# Two Helices on a Greasy, Positively Charged Surface

## The surface under the binder

The target is a DUF3644 domain-containing protein from Acetobacter, and the binder covers a mostly helical face of it. Through the middle runs a greasy stretch: A30, L33, A37 and F40, with F144 nearby. Around it sit positive charges, R19, R22, K36 and K54, and a loop carrying G60, F62 and S64.

The binder is a 64-residue miniprotein that meets this surface with two helices. Helix 1 places I17 against Q26, T29, A30 and L33, and E25 against R19 and R22. Helix 2 places F52 on L33, F53 among K36, V47, F62 and S64, and L56 on A37 and F40. Structures and binding effects alike are computed here; nothing has been measured in a laboratory.

Target sequence: MTSNAMTNMRLSIGDLTNRPNRAVVQIYTAIELVLKARLFEEHWSLVVAKNPDKDKFDAGDFVSVAFDEACKRLDIVVKDPVPSNAKMSFDALRKIRNKIVHFYTEDMIGDPQVVNNTREVLKEAWNHLHGVIDVTWSKHFHLFKIEIERIESNSMFKR

Starting binder sequence: DLARLRRELAAAAAEVIEIAAEEVEADESGGDVSDDDEDELEEALHRAEQRFFRILRELSRARS

Predicted complex (target, then binder):
Amino acid sequence: MTSNAMTNMRLSIGDLTNRPNRAVVQIYTAIELVLKARLFEEHWSLVVAKNPDKDKFDAGDFVSVAFDEACKRLDIVVKDPVPSNAKMSFDALRKIRNKIVHFYTEDMIGDPQVVNNTREVLKEAWNHLHGVIDVTWSKHFHLFKIEIERIESNSMFKR
Amino acid sequence: DLARLRRELAAAAAEVIEIAAEEVEADESGGDVSDDDEDELEEALHRAEQRFFRILRELSRARS
């Protein structure tokens, strides 16, 4: 379900000092995929931003939900929300990711305070994502845990 | 079978993640990223995400 996403997140954390903007995007993208996979398990239409249509969904002719809407649907429709502390950490990471995408010409990289803050936000978001997969939604993702551990033991992903 | 679909799902997720990171690295280069190159990356990202959902659908059917 999200096994390779988990492996990429561990590699990204190992790359944080060298490529922090890449790590932010990789971990944030993994978070989004986990949220969408959780919604899809309830029903495909929950992944569709608006006007769900089964034929268009099967053809790939749709826009998937954004982060805030995904969290909202998990809370009020599925009744299985992202825990509030996890959502706060994911939202903090999303804000950094949005700065990277929209305002990259700013002096974000190279400032030790910004780099250290980014590292702390990445570490917290990673820890919370791990908790969501292993605890909050363990019954939905547990079948892939053994595969994740086998892939992570392969040293080719440690960089 | 279920094992194959799980491997394919992991590969699809990895592709979505990698393409999203490639978009950021292209912007970081500060080079001339053409409108066509940006559109190609956005289309590739969309296709990778759609493959991820197709595999999720197949897994759902196989587990029912």

Each trial changes the parent, meaning the best design so far, which at first is the starting binder.

## Helix 2 at L33, helix 1 at R19 and R22

What happens if the binder's F52, which rests on the target's L33, becomes smaller and loses its ring through F52->L? The variant underperforms the parent in silico, so F52 stays. L52 still touches L33, so the contact list alone doesn't explain the drop. A likely reason is that leucine offers less greasy surface than phenylalanine.

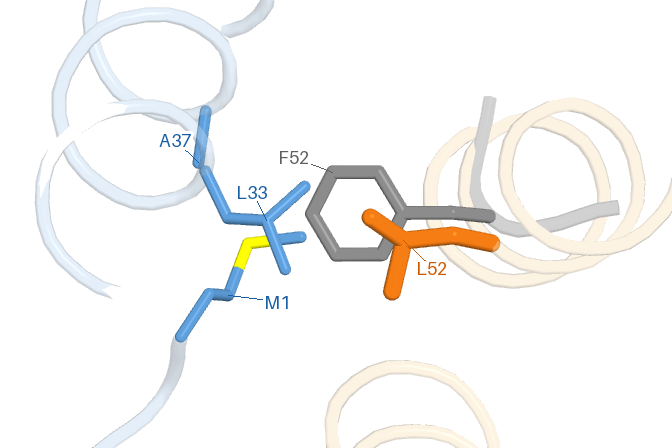
F52->L in close-up, with the old side chain in gray, the new one in orange, and the target's M1, L33 and A37 in blue. Here and below, any dashes link polar atoms that lie close in one sampled model; some don't hold up in repeat predictions, and the text doesn't count them.

Can a large aromatic near the target's Y104 make up for changes elsewhere? This trial combines E25->Q + E28->W + H46->M + L56->N. The combination scores far below the parent and is dropped. W28 does find new partners, touching N21, I100 and E106 and hydrogen-bonding to the backbone of I100. Meanwhile Q25 keeps only a hydrogen bond to R22 where E25 had salt bridges to R19 and R22, M46 loses the bond to G60's backbone, and N56 no longer reaches A37. The replacements came together, so the blame can't be divided.

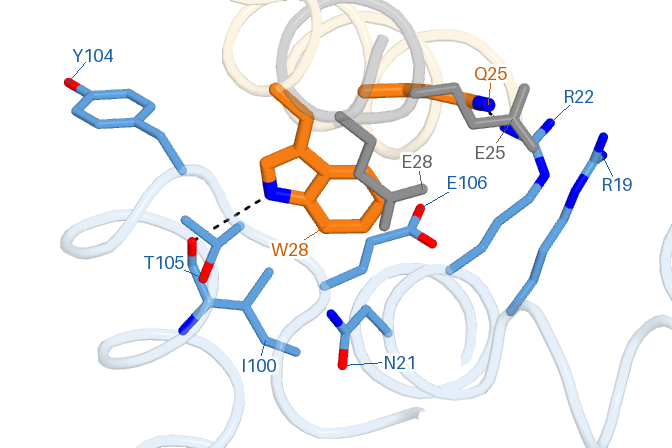
E28->W and E25->Q beside the target's R19, N21, R22, I100, Y104 and E106.

Would helix 1 do better with more branched, greasy side chains? The set is V16->I + V24->I + E25->I + D27->N. In the parent, V16 touches L33, V24 touches V25 of the target, E25 pairs with R19 and R22, and D27 touches nothing lasting. The predicted effect is strongly negative, and the parent is kept. The model gives no dependable placement for this variant, so its new contacts can't be read. One plausible factor is E25->I, which puts an uncharged side chain opposite two arginines.

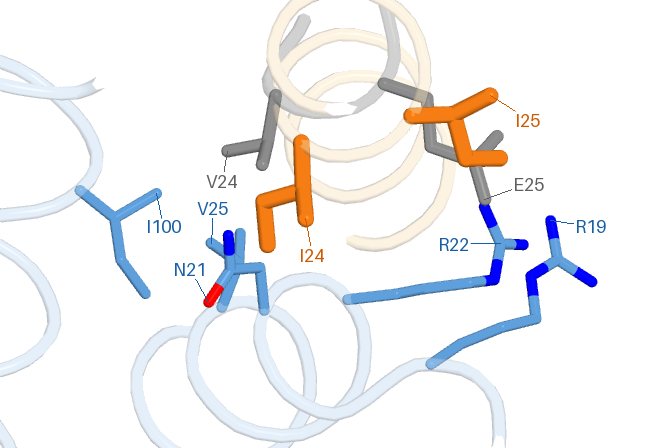
V24->I and E25->I, laid onto the earlier design's pose, near the target's R19, N21, R22 and V25.

## The middle of both helices

How much bulk can the center take? Here I17->F + Q50->I + F52->M + R57->W change one residue on helix 1 and three on helix 2. I17 and F52 both sit on L33, Q50 lies against G60 and F62, and R57 touches F40 and F57 while pairing with D58. Together the four are computed to be highly unfavorable, and none is carried forward. The docked arrangement is too uncertain to interpret. R57->W does remove a positive charge that had faced D58, but its share of the loss is unknown.

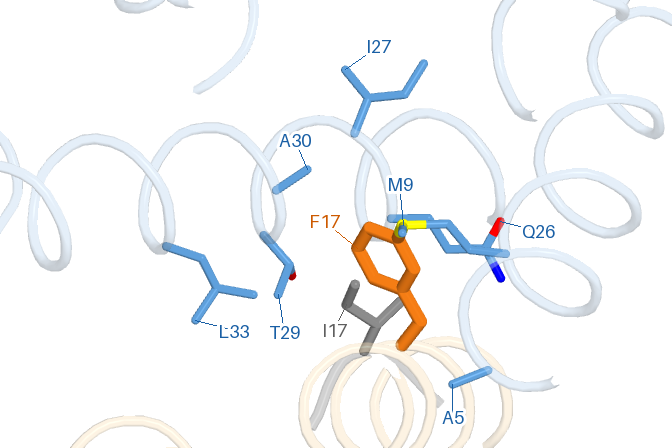
I17->F near the target's Q26, T29, A30 and L33.

What if charge is removed or reversed along the edge of the interface? The replacements are E18->L + E25->R + Q50->I + R61->P. E18 and E25 both form salt bridges with R22, E25 also pairs with R19, and R61 sits near K54, a charge of the same sign. This variant scores below the parent, which remains in place. R25 now faces R19 and R22, positive against positive, a probable contributor. L18 has only slight contact with N8 and R22, while I50 still covers G60 and F62. P61 touches nothing lasting, and no single change can be held responsible.

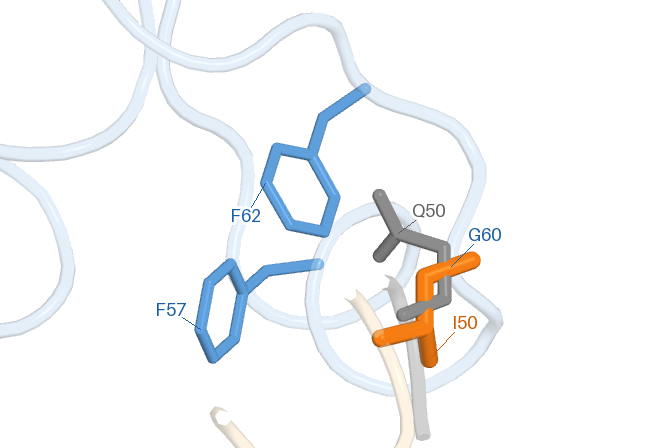
Q50->I beside the target's F57, G60 and F62.

Does helix 1 tolerate trimming in one place and a long charged side chain in another? The trial joins R6->K + V16->A + I17->V + A20->R. R6 only grazes L143, V16 sits on L33, I17 spans Q26 to L33, and little A20 rests on T29. In silico the variant falls far short of the parent and is set aside. Its pose is unreliable, so there are no new contacts to trust. V16->A and I17->V both reduce greasy surface near L33, which may be part of the problem.

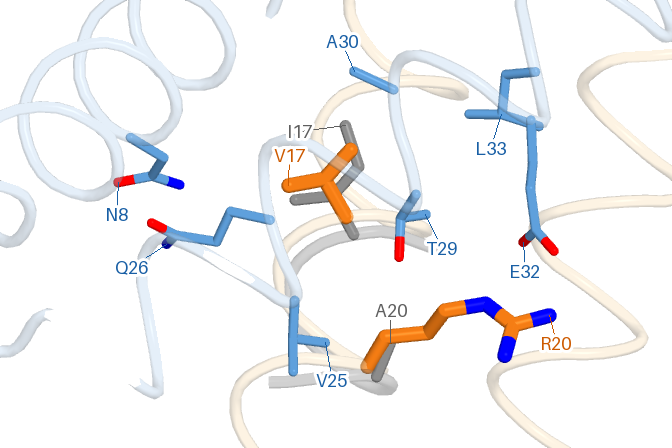
I17->V and A20->R near the target's Q26, T29, A30 and L33.

## F40, G60 and the helix ends

What does a proline do at position 56 of the binder, where L56 covers A37 and F40? L56->P alone is predicted to be severely damaging, and L56 stays. P56 still touches F40 but not A37, and the binder settles differently, losing E49's salt bridge with K36 and H46's bond to the backbone of G60. Proline is well known to disrupt helices, the likeliest reason here. New contacts from R7, A13 and A14 to the target's L143, F144 and E147 don't rescue it.

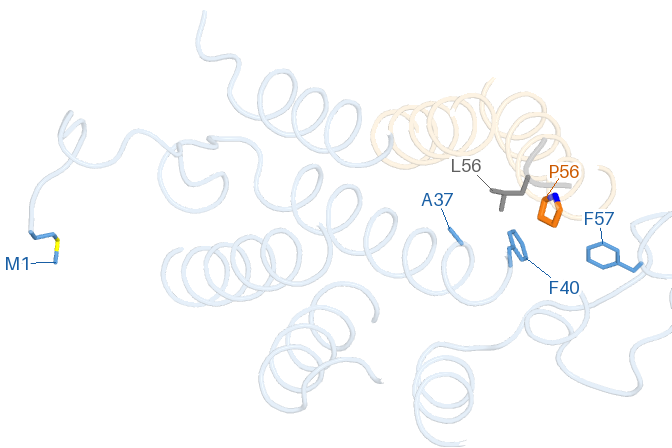
L56->P with the target's M1, A37, F40 and F57.

Could a positive charge replace the neutral Q50 beside G60 and F62? With Q50->R as the only replacement, the predicted effect is negative, and the parent holds. R50 keeps G60 but loses F62, and the binder shifts. F53 also leaves F62, and E49 no longer pairs with K36. A long charged side chain is probably a poorer neighbor for the aromatic F62 than glutamine is.

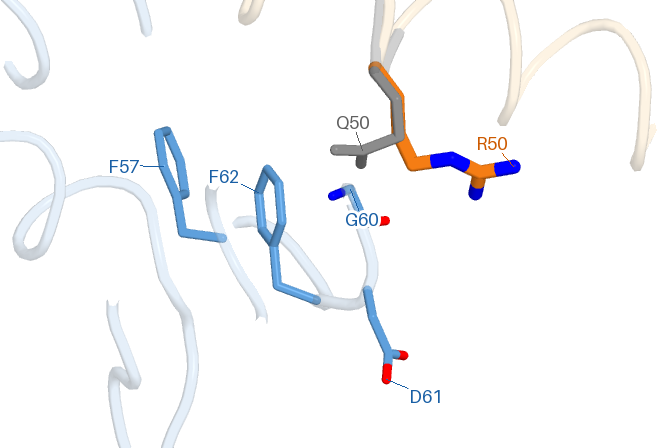
Q50->R near the target's F57, G60, D61 and F62.

Are the two glutamates that face R22 and K36 replaceable by a short, uncharged residue? E18->T + E49->T tests both at once. The pair is computed to be unfavorable, and both glutamates remain. Neither threonine makes a lasting contact. Gone are E18's salt bridge with R22, E49's salt bridge with K36, and E49's hydrogen bond to S64. The loss of charge pairing is a reasonable explanation, though the trial can't say which glutamate matters more.

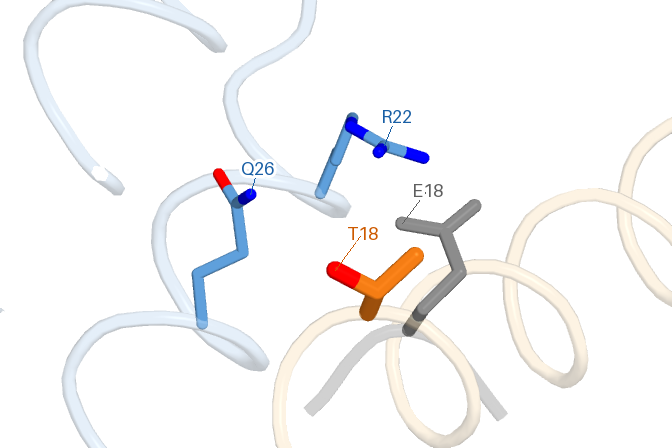
E18->T near the target's R22 and Q26.

What if both ends of helix 1 and the center of helix 2 change together? The replacements are R6->L + A10->K + F53->R + L56->M. A10 sits on N4 of the target, and F53 is surrounded by K36, V47, F62 and S64. The result lies far below the parent, which is unchanged. The model is too unsure of the pose to show new contacts. F53->R swaps a greasy ring for a positive charge close to K36, a plausible source of trouble, but the four changes can't be separated.

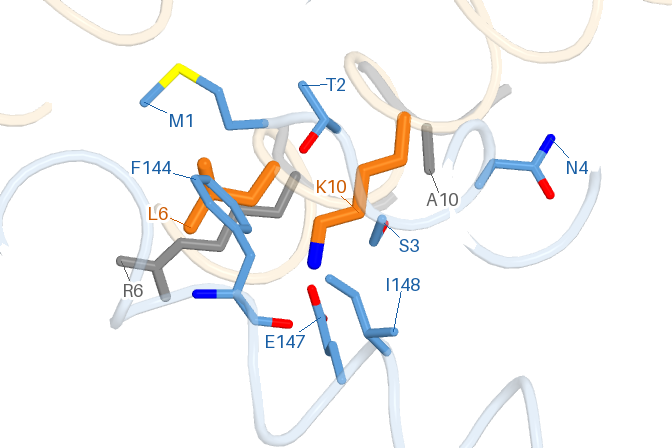
A10->K and R6->L, laid onto the earlier design's pose, near the target's N4, F144 and E147.

## Helix 1 from L143 to Y104

Can position 10 use a longer side chain that is polar but uncharged? A10->Q is the only replacement. It outperforms the parent in silico, so Q10 is carried forward. Alanine touched N4; glutamine instead hydrogen-bonds to the backbone of L143. That added polar contact is a likely reason for the gain. Elsewhere F52 picks up F144, while F53 loses S64.

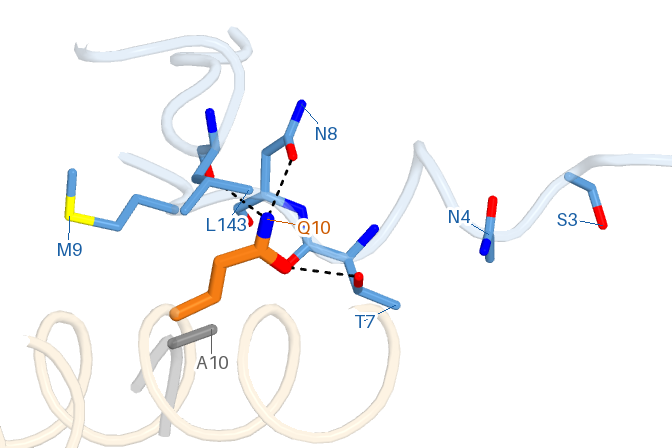
A10->Q among the target's S3, N4, N8 and L143.

Does charge matter at a position that doesn't touch the target? E15->R, made on the parent with Q10, reverses it. The predicted effect is close to nil, and E15 stays. Neither side chain makes a lasting contact, which fits the flat result. The model also drops E18's salt bridge with R22 and F52's contact with F144, with no clear penalty.

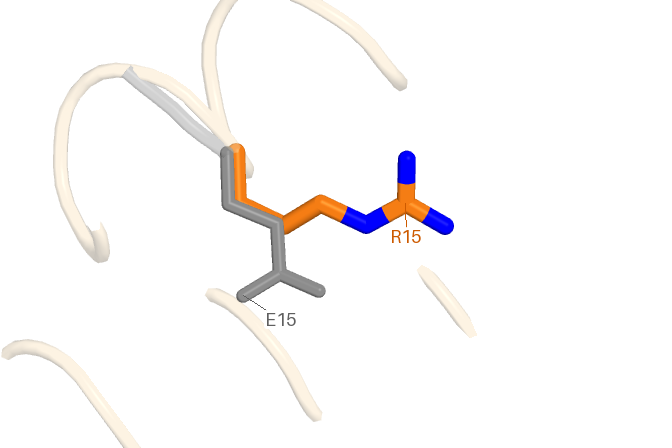
E15->R, with no target residue close enough to be drawn.

Is there room for a little more grease where A21 of the binder meets R22 and Q26? A21->V scores level with the parent and isn't adopted. V21 touches R22 and V25, trading Q26 for a greasy neighbor. The binder shifts somewhat, and E18 again loses R22. The contacts offer no firm reason why these changes should cancel out.

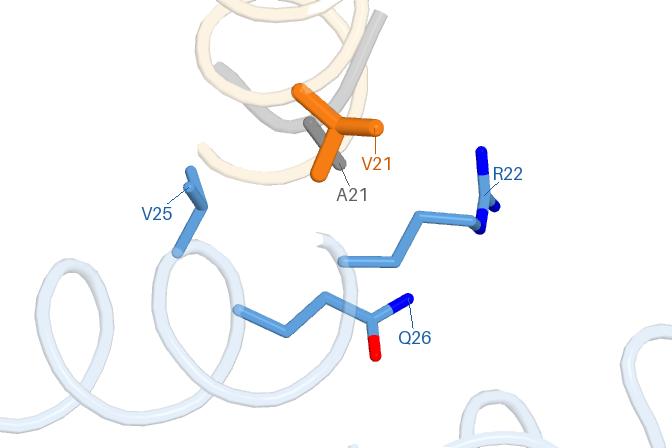
A21->V beside the target's R22, V25 and Q26.

What if that valine arrives with company? The trial is A14->Q + A21->V + D27->Q + E38->V. In the parent, A14, D27 and E38 make no lasting contact. This set scores above the parent, and all four replacements are kept. Q14 now touches N8, Q27 touches Y104, and V21 again meets R22 and V25, while V38 stays clear of the target. The two glutamines probably help by adding contacts, but their shares weren't tested separately. The gain comes even though E18 loses its salt bridge with R22.

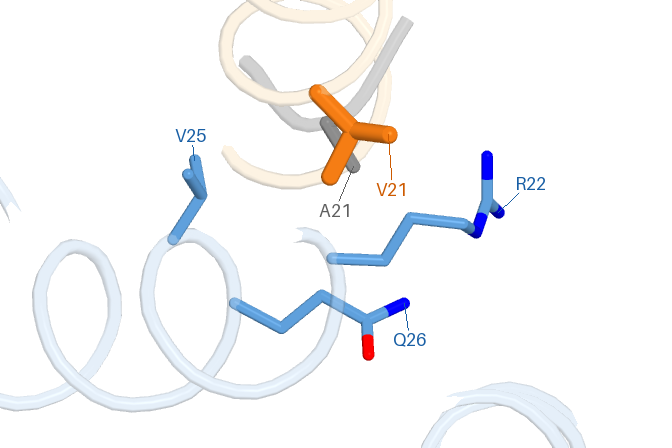
A21->V, as part of the four-residue change, beside the target's R22, V25 and Q26.

## Positions 25, 52 and 56

Can the binder keep its negative charge at 25 with a shorter side chain while gaining a bigger ring at 52? E25->D + F52->W asks both. The predicted effect is positive, and the pair joins the parent. D25 still forms salt bridges with R19 and R22. W52 keeps L33 and A37 and adds K36, so its larger aromatic surface may well contribute. V24 also gains N21 and R22, while H46 loses its bond to the backbone of G60. How the credit divides is unknown.

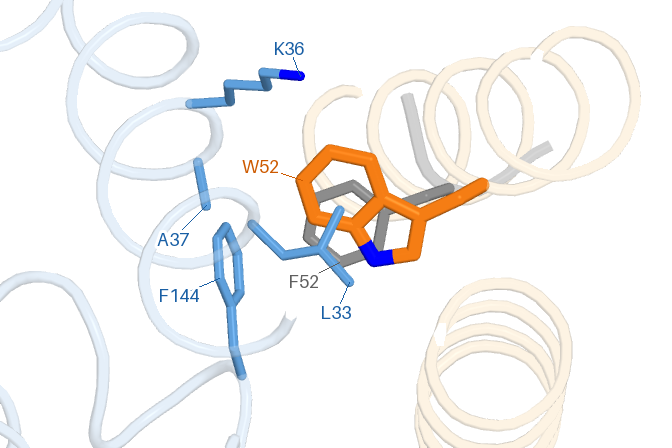
F52->W near the target's L33, K36, A37 and F144.

Will a flexible greasy side chain serve as well as leucine at position 56? L56->M, alone on the newest parent, is computed to make almost no difference, so L56 stays. M56 keeps F40 and F144 and also touches A37, while R61 gains a salt bridge with D58. Both side chains are greasy and of similar size, which fits the near tie.

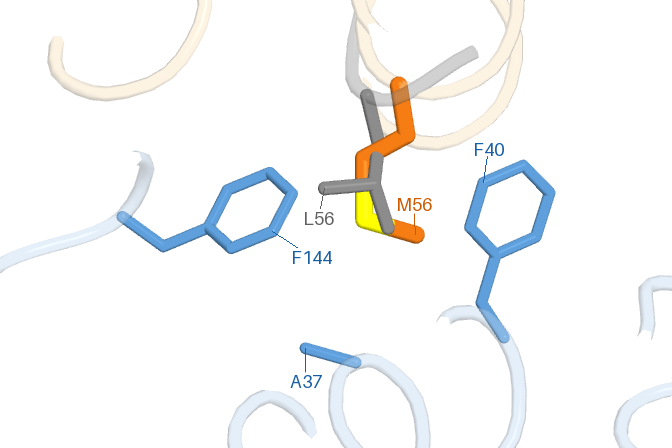
L56->M near the target's A37, F40 and F144.

The best design is therefore the parent of that last trial. It differs from the starting binder by A10->Q, A14->Q, A21->V, E25->D, D27->Q, E38->V and F52->W, and it is predicted to bind far better.

Final binder sequence: DLARLRRELQAAAQEVIEIAVEEVDAQESGGDVSDDDVDELEEALHRAEQRWFRILRELSRARS

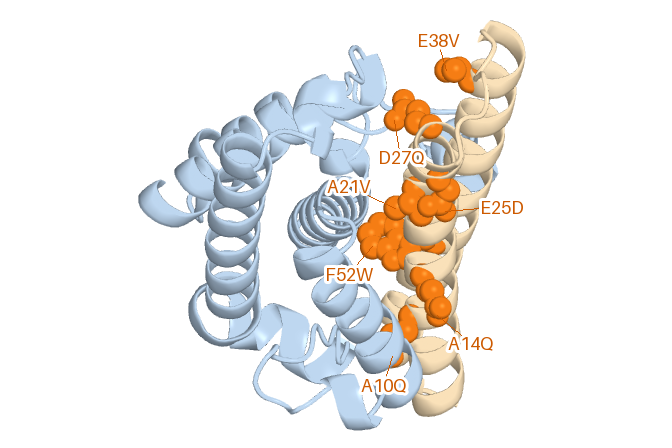
The whole final complex, with the target in pale blue, the binder in pale orange, and the side chains that differ from the start as orange spheres.

## What this target wants from a binder

The predictions favor a greasy core on helix 2. Position 52 wants a large aromatic: leucine alone scores lower, and tryptophan appears in a better design, though alongside E25->D. Position 56 takes leucine or methionine against F40 and F144, but not proline. F53, among K36, V47, F62 and S64, is best kept greasy, though arginine there was tested only in company. On helix 1, V16 and I17 supply grease near L33; every variant changing them did badly, always with other replacements present.

Around that core, charge should complement the target. Position 25 favors an acid facing R19 and R22, with aspartate serving in the final design; the glutamine, isoleucine and arginine variants all scored lower, each in a group. E49, opposite K36 and S64, looks worth keeping. E18 is less certain, since its link to R22 can vanish without a predicted cost.

Neutral polar side chains suit the edges: glutamine at 10 for the backbone of L143, at 50 for G60 and F62, and, with less certainty, at 14 and 27 for N8 and Y104. The things to avoid are proline within helix 2, arginine at 50, and positive charge facing the target's own arginines and lysines.